Interviewer: The target is S-adenosylmethionine decarboxylase proenzyme from Phascolarctobacterium, possibly one domain of it: MKSIGTQIAIDMYNCSDILLDDVIGIEHMLSSAAARFGMEPSGVYVNDEDGIDEYSVFAHCKQGHITMHVYPDMGFATIDIFTCFKEADPDGLARFMRKYFNPDKSKITYLERGDFGNESDMKPRRKSHTKIIRKAKTLGKKLSKLMMRPKSI

The starting nanobody, numbered sequentially along its chain, is: QVQLVESGGGLVQPGGSLRLSCAASGFTISSADMAWFRQAPGKEREGVSWLNGFYGTTTYVDSVKDRFTISRHNANNTVYLQMNMLKPEDTAIYYCAALKLPVGLIDEEFYDYWGQGTQVTVSS

Backbone model:
Amino acid sequence: MKSIGTQIAIDMYNCSDILLDDVIGIEHMLSSAAARFGMEPSGVYVNDEDGIDEYSVFAHCKQGHITMHVYPDMGFATIDIFTCFKEADPDGLARFMRKYFNPDKSKITYLERGDFGNESDMKPRRKSHTKIIRKAKTLGKKLSKLMMRPKSI
Amino acid sequence: QVQLVESGGGLVQPGGSLRLSCAASGFTISSADMAWFRQAPGKEREGVSWLNGFYGTTTYVDSVKDRFTISRHNANNTVYLQMNMLKPEDTAIYYCAALKLPVGLIDEEFYDYWGQGTQVTVSS
Repeated sequence: MKSIGTQIAIDMYNCSDILLDDVIGIEHMLSSAAARFGMEPSGVYVNDEDGIDEYSVFAHCKQGHITMHVYPDMGFATIDIFTCFKEADPDGLARFMRKYFNPDKSKITYLERGDFGNESDMKPRRKSHTKIIRKAKTLGKKLSKLMMRPKSI
Repeated sequence: QVQLVESGGGLVQPGGSLRLSCAASGFTISSADMAWFRQAPGKEREGVSWLNGFYGTTTYVDSVKDRFTISRHNANNTVYLQMNMLKPEDTAIYYCAALKLPVGLIDEEFYDYWGQGTQVTVSS
């Protein structure tokens, strides 16, 4: 039984600071390489602030995403690959990106999202006081928004 | 269809020079990573030189640095390997390889297209 989606988390240690500082090259790599693995991005976004060395990258893909948090001064970066697209090859992309950055050491964690392996163990709770309280809060929040609607000032 | 054709191999004396050519068809080399690999008798194939398709920069394995020069001529869609100060250790079949994703990768696992190879023999 297949899960709904696959997530791969990668922590990369002791990467070259020259490679990690190359924001343009990383953005280009994500834009061009992810399509090879069935994760063609519809957009790549870099969040980079003047005077701050760390930055993040977000690639939005069909039924998935790729994110990075990059710390060039530490030689450290994280990669998150998530896909629900059956034709995607997230393992291939993970291997590709690890070779691109060539870390001395990496930690890789695999998560199956929506893994319903034993159906009897995955049944949701049917009656929950938390659900009742949450529904009441949601209704009150909607009413508050209607009554607190911003006035033209 | 992508095709890579190497030429320019041959027999040369130690200290001599050769220029290998790799004519590409079916894609534009300026939009690809291009590389030369070699395989000596009884050894694993190894990378020699790489040309980053995005930046146009070059990389060399330490054993050939300052002796070999990779270059490209976009108008004729050809990659070259100028090999100077050749040593007997440079004796190998030399392969041209391409990755149509110009990201600067060096690992041969990711190179999709390969030529048939050209023999270089360095002996007295």

Where do they meet?

Designer: On a mostly helical target surface, where Ile24, Met29, Phe96 and Tyr100 lie among charged residues such as Asp22, Arg36, Arg95 and Lys99. The binder uses its CDR2 and CDR3 loops. Every structure and effect on binding here comes from computation, not experiment.

Interviewer: What is the expected effect of changing the binder's valine 103 to tyrosine?

Designer: It is expected to diminish binding greatly. This CDR3 valine rests against the target's Met29 and Phe96, while the mutant has no reliable placement. Tyrosine may be too bulky here.

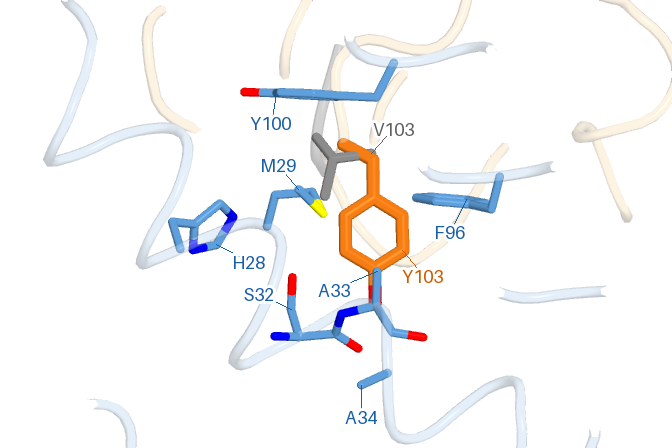
Valine 103 to tyrosine, overlaid on the parent pose near target Met29, Phe96 and Tyr100, with the old side chain gray, the new one orange and target residues blue. The close-ups each come from a single predicted structure, whose polar contacts are dashed; some don't hold up in repeat predictions, and the text doesn't count them.

Interviewer: Is tyrosine 55 to phenylalanine, in CDR2, bad news for binding?

Designer: Yes, predicted binding suffers badly. The tyrosine lies against the target's Asp22 and Gly25, hydrogen bonding to Asp22 and the Gly25 backbone. The mutant's position is uncertain, plausibly because phenylalanine lacks the hydroxyl for such bonds.

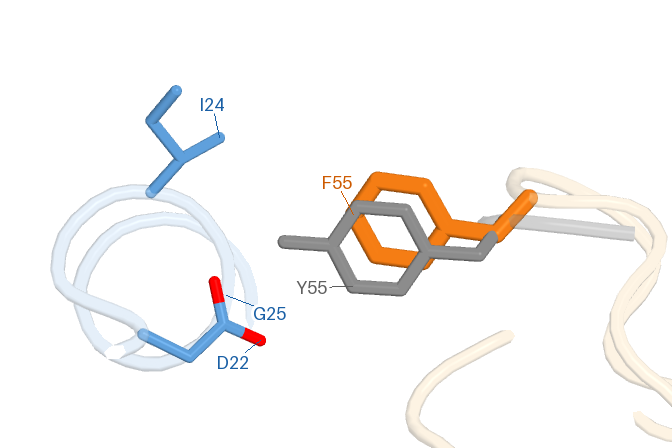
Tyrosine 55 to phenylalanine, overlaid on the parent pose near target Asp22, Ile24 and Gly25.

Interviewer: Is tyrosine 55 to isoleucine likely to be harmful?

Designer: Yes, it is predicted to be very harmful, and no dependable complex emerges. Isoleucine offers the target's Asp22 and Gly25 neither a hydroxyl nor a flat ring, suggesting that hydrophobicity alone is insufficient.

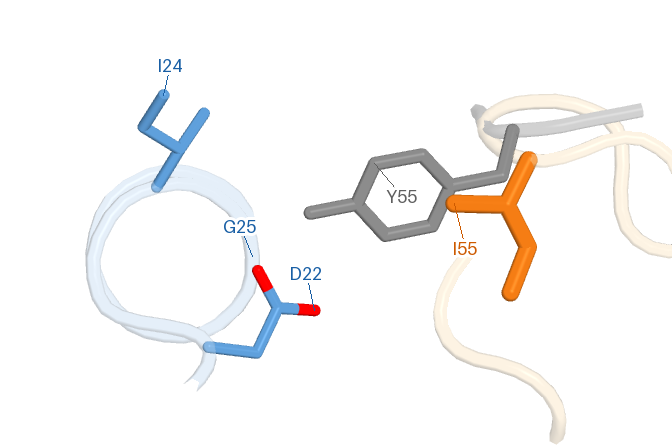
Tyrosine 55 to isoleucine, beside target Asp22, Ile24 and Gly25.

Interviewer: What should we expect from glutamate 109 to leucine, in CDR3?

Designer: Binding is expected to diminish. The glutamate forms a salt bridge with the target's Arg95. Leucine cannot pair with that charge, which may explain why the mutant's placement is unclear.

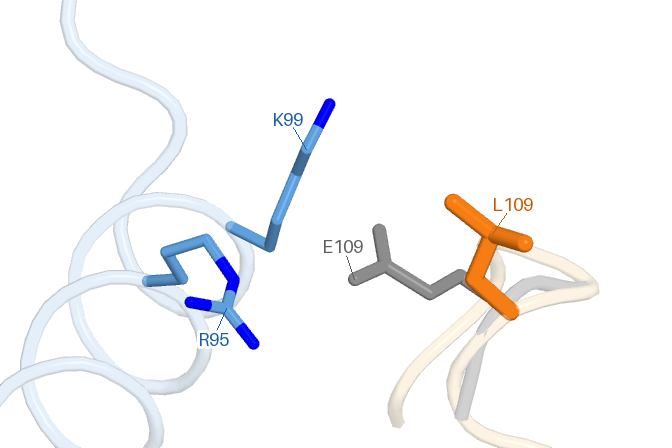
Glutamate 109 to leucine, overlaid on the parent pose near target Arg95 and Lys99.

Interviewer: Is leucine 105 to phenylalanine bad news?

Designer: No, good news: predicted binding rises. This CDR3 leucine touches the target's Phe96 and Tyr100; phenylalanine keeps both and reaches Lys99. The broader ring probably suits those aromatic neighbours and lysine's hydrocarbon stem. Elsewhere, binder Glu109 gains a salt bridge with target Lys99, and binder Phe110 gains contact with target Arg95. Phe105 joins the parent sequence.

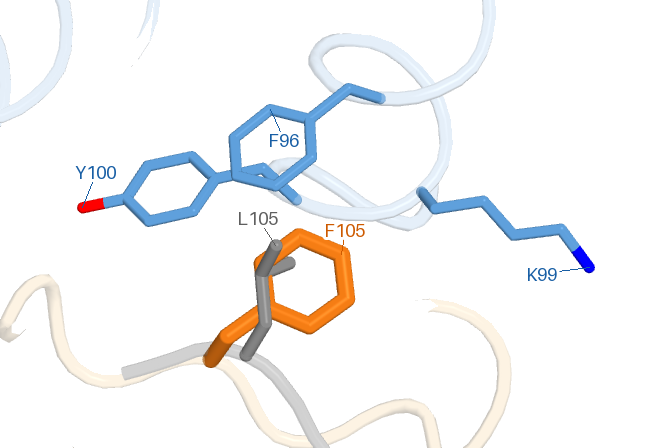
Leucine 105 to phenylalanine, beside target Phe96, Lys99 and Tyr100.

Interviewer: Against that parent sequence, is tyrosine 55 to arginine likely to be harmful?

Designer: Yes, the predicted harm is large. Arginine forms a salt bridge with the target's Asp22 and touches Ile24, but loses the packing and hydrogen bond at Gly25. Binder Leu101 also loses contact with target Arg36. Charge pairing apparently cannot replace tyrosine's fit.

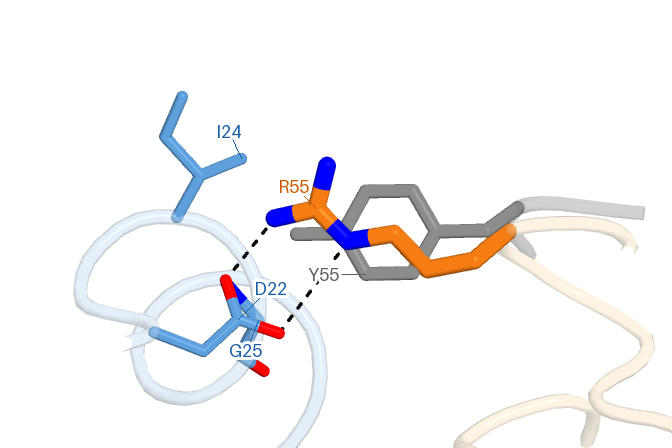
Tyrosine 55 to arginine, beside target Asp22, Ile24 and Gly25.

Interviewer: How is phenylalanine 110 to isoleucine expected to affect binding?

Designer: It is expected to weaken it sharply. This CDR3 ring sits against the target's Phe37, Arg95, Phe96 and Lys99. The mutant cannot be placed reliably, perhaps because a smaller, branched side chain cannot span that patch.

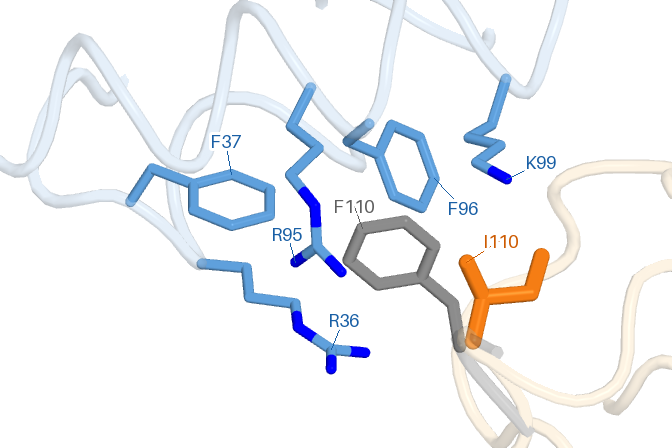
Phenylalanine 110 to isoleucine, overlaid on the parent pose near target Phe37, Arg95, Phe96 and Lys99.

Interviewer: Does valine 103 to proline spell trouble?

Designer: Yes, modelled binding suffers heavily. In the current parent sequence, valine touches the target's Met29 and Tyr100, and its backbone hydrogen bonds to Tyr100. Proline restricts the backbone and removes its amide hydrogen, which could disturb that arrangement; the mutant's own contacts are uncertain.

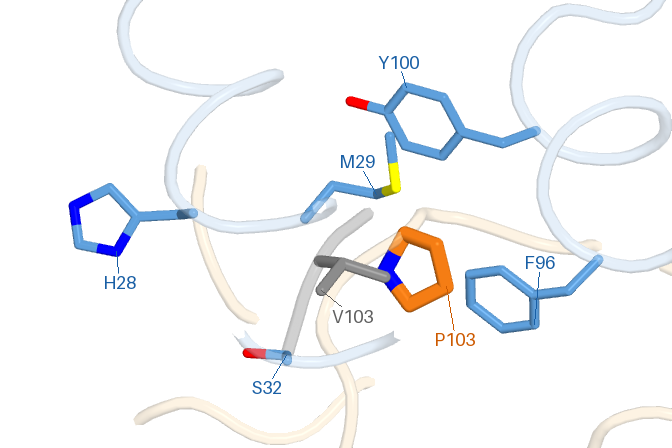
Valine 103 to proline, beside target Met29, Phe96 and Tyr100.

Interviewer: Is isoleucine 106 to glutamine likely to hurt?

Designer: Yes, severely, according to the prediction, and no trustworthy pose emerges. This CDR3 isoleucine has no consistent target contact, so contacts don't explain the result. It might support the loop's shape.

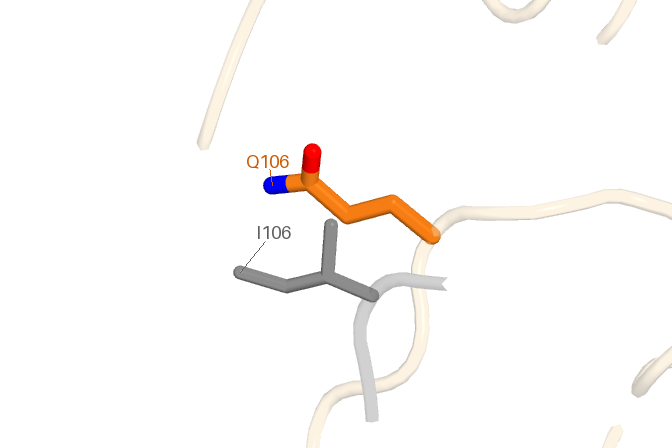
Isoleucine 106 to glutamine, with no target residue close enough to draw.

Interviewer: What is the expected effect of phenylalanine 110 to leucine?

Designer: Much weaker predicted binding, with the complex left undefined. Leucine stays hydrophobic, but probably cannot reproduce the ring's broad contact with the target's Phe37, Phe96 and their neighbours.

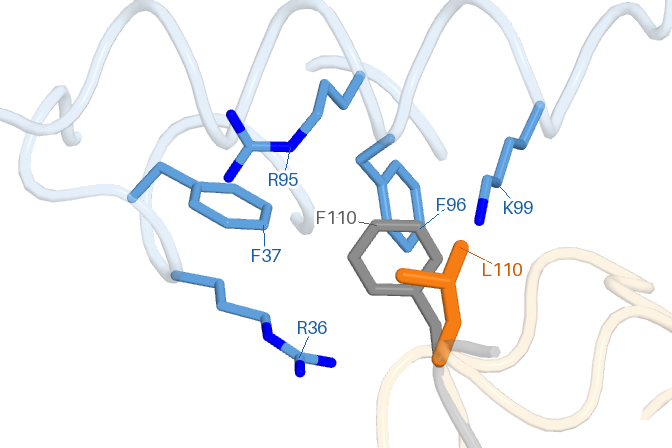
Phenylalanine 110 to leucine, beside target Phe37, Arg95, Phe96 and Lys99.

Interviewer: Is leucine 101 to methionine, in CDR3, bad news?

Designer: No, good news: computed binding rises. Both side chains touch the target's Ser32, Arg36 and Phe96, so no new partner explains the gain. Flexible, unbranched methionine may settle more comfortably among them. The parent sequence now carries Met101 and Phe105.

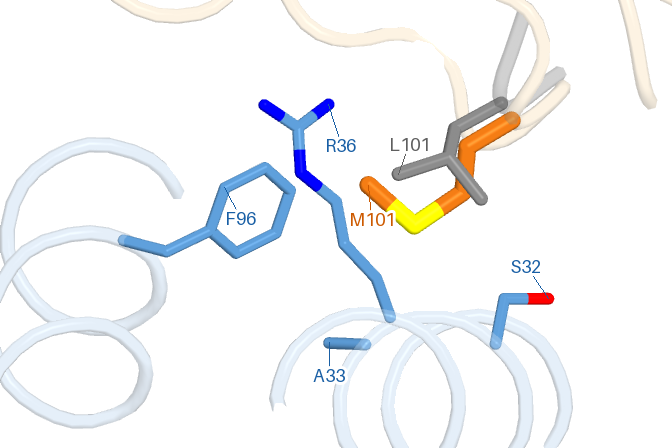
Leucine 101 to methionine, beside target Ser32, Arg36 and Phe96.

Interviewer: Is phenylalanine 110 to arginine likely to be harmful?

Designer: Yes, it is predicted to be very harmful. The ring now contacts the target's Phe37, Arg95 and Phe96, whereas the mutant has no convincing placement. Arginine probably sacrifices aromatic packing while bringing positive charge near Arg95.

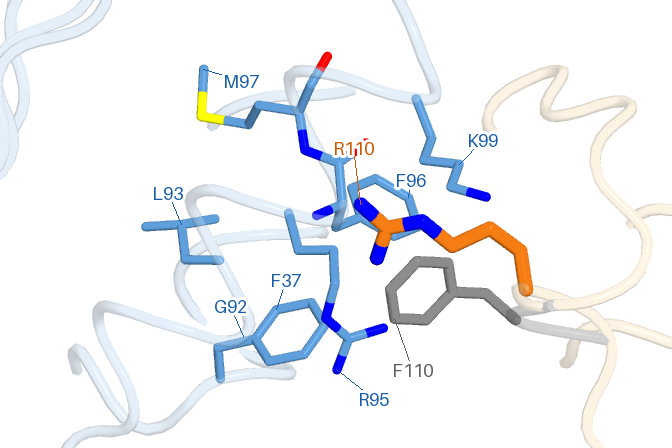
Phenylalanine 110 to arginine, overlaid on the parent pose near target Phe37, Arg95 and Phe96.

Interviewer: What should leucine 99 to tyrosine do?

Designer: It is expected to diminish binding greatly. This CDR3 leucine only grazes the target's Arg36, and the mutant's pose is doubtful, so contacts explain little. A larger ring might crowd the loop.

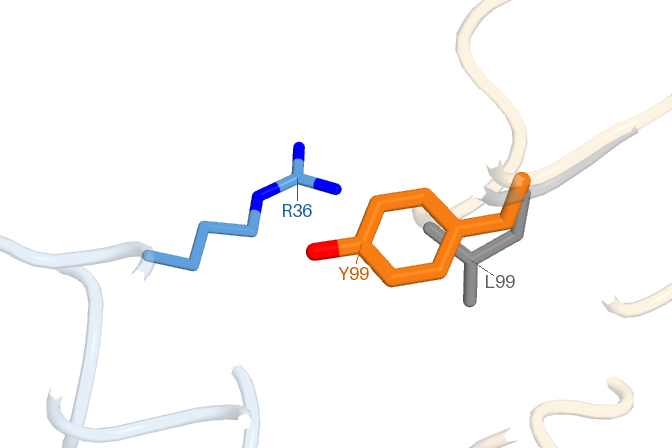
Leucine 99 to tyrosine, overlaid on the parent pose near target Arg36.

Interviewer: With Met101 present, is phenylalanine 110 to isoleucine bad news?

Designer: Yes, predicted binding again suffers badly, with no reliable pose. Methionine apparently cannot compensate for removing the ring that meets the target's Phe37, Arg95 and Phe96.

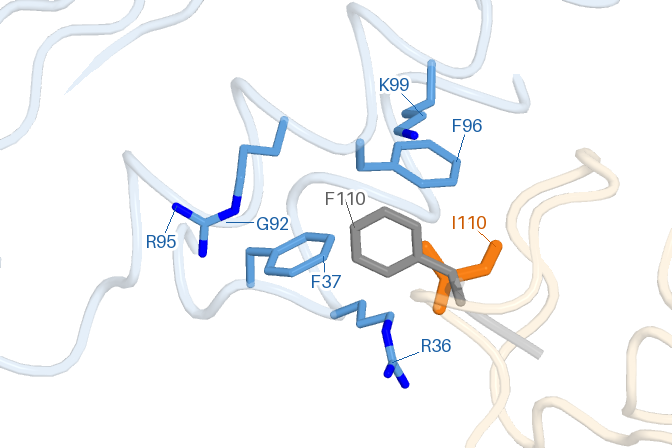
Phenylalanine 110 to isoleucine, beside target Phe37, Arg95 and Phe96.

Interviewer: Is aspartate 112 to glycine likely to do harm?

Designer: Yes, a large loss is predicted. This CDR3 aspartate forms a salt bridge with the target's Arg36. Glycine removes the charge and may loosen the backbone, and either could account for the mutant's uncertain placement.

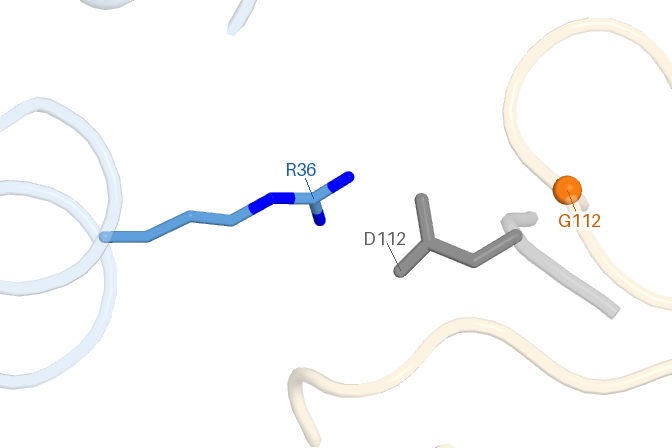
Aspartate 112 to glycine, beside target Arg36.

Interviewer: What effect is expected from proline 102 to isoleucine?

Designer: Binding is expected to fall steeply. This CDR3 proline's backbone hydrogen bonds to the target's His28. Its ring may hold the loop in position for that bond; with isoleucine, no clear arrangement emerges.

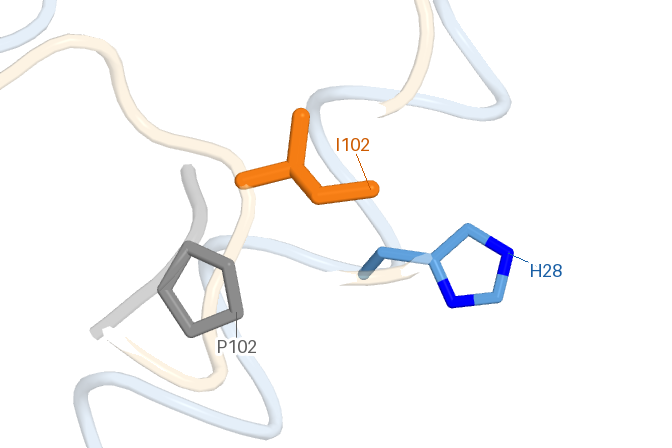
Proline 102 to isoleucine, beside target His28.

Interviewer: Is phenylalanine 110 to serine bad news?

Designer: Yes, modelled binding suffers greatly, and the pose is unreliable. Small, polar serine presumably leaves empty the space the ring fills against the target's Phe37, Arg95 and Phe96.

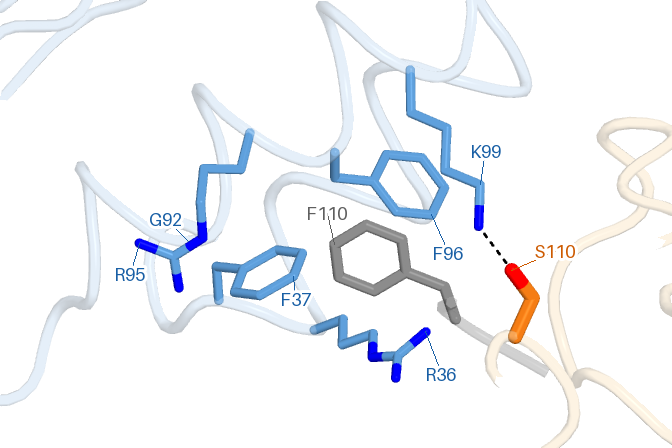
Phenylalanine 110 to serine, beside target Phe37, Arg95 and Phe96.

Interviewer: Which design comes out best overall?

Designer: The one combining the substitutions leucine 101 to methionine and leucine 105 to phenylalanine. Its predicted binding is far better than the starting nanobody's, with moderate confidence in the modelled interface. Its sequence is: QVQLVESGGGLVQPGGSLRLSCAASGFTISSADMAWFRQAPGKEREGVSWLNGFYGTTTYVDSVKDRFTISRHNANNTVYLQMNMLKPEDTAIYYCAALKMPVGFIDEEFYDYWGQGTQVTVSS

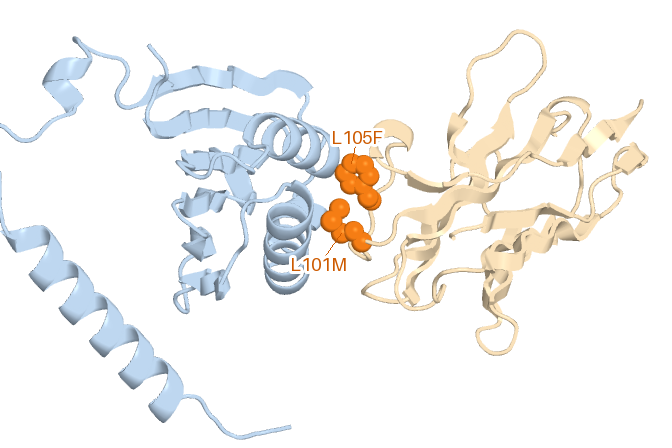
The final complex, with the target pale blue, the binder pale orange, and the substituted Met101 and Phe105 side chains as orange spheres.

Interviewer: What does this target want from a binder?

Designer: The predictions favor hydrophobic CDR3 side chains around the target's Phe96 and Tyr100: phenylalanines at binder positions 105 and 110, flexible methionine at 101 and compact valine at 103. Acidic residues complement the surrounding positive charges, with binder Glu109 meeting target Arg95 and Lys99, and binder Asp112 meeting target Arg36. In CDR2, they favor Tyr55, with both ring and hydroxyl, against target Asp22 and Gly25. Binder Phe54 and Asp107 also make contacts, though no mutant tests them.

They argue against replacing the binder's ring at 110 with aliphatic, small polar or positive side chains, removing the acids at 109 or 112, or putting tyrosine or proline at 103. They also favor keeping Pro102, Leu99 and Ile106, which may shape the loop: little contact with the target does not make a position safe to change.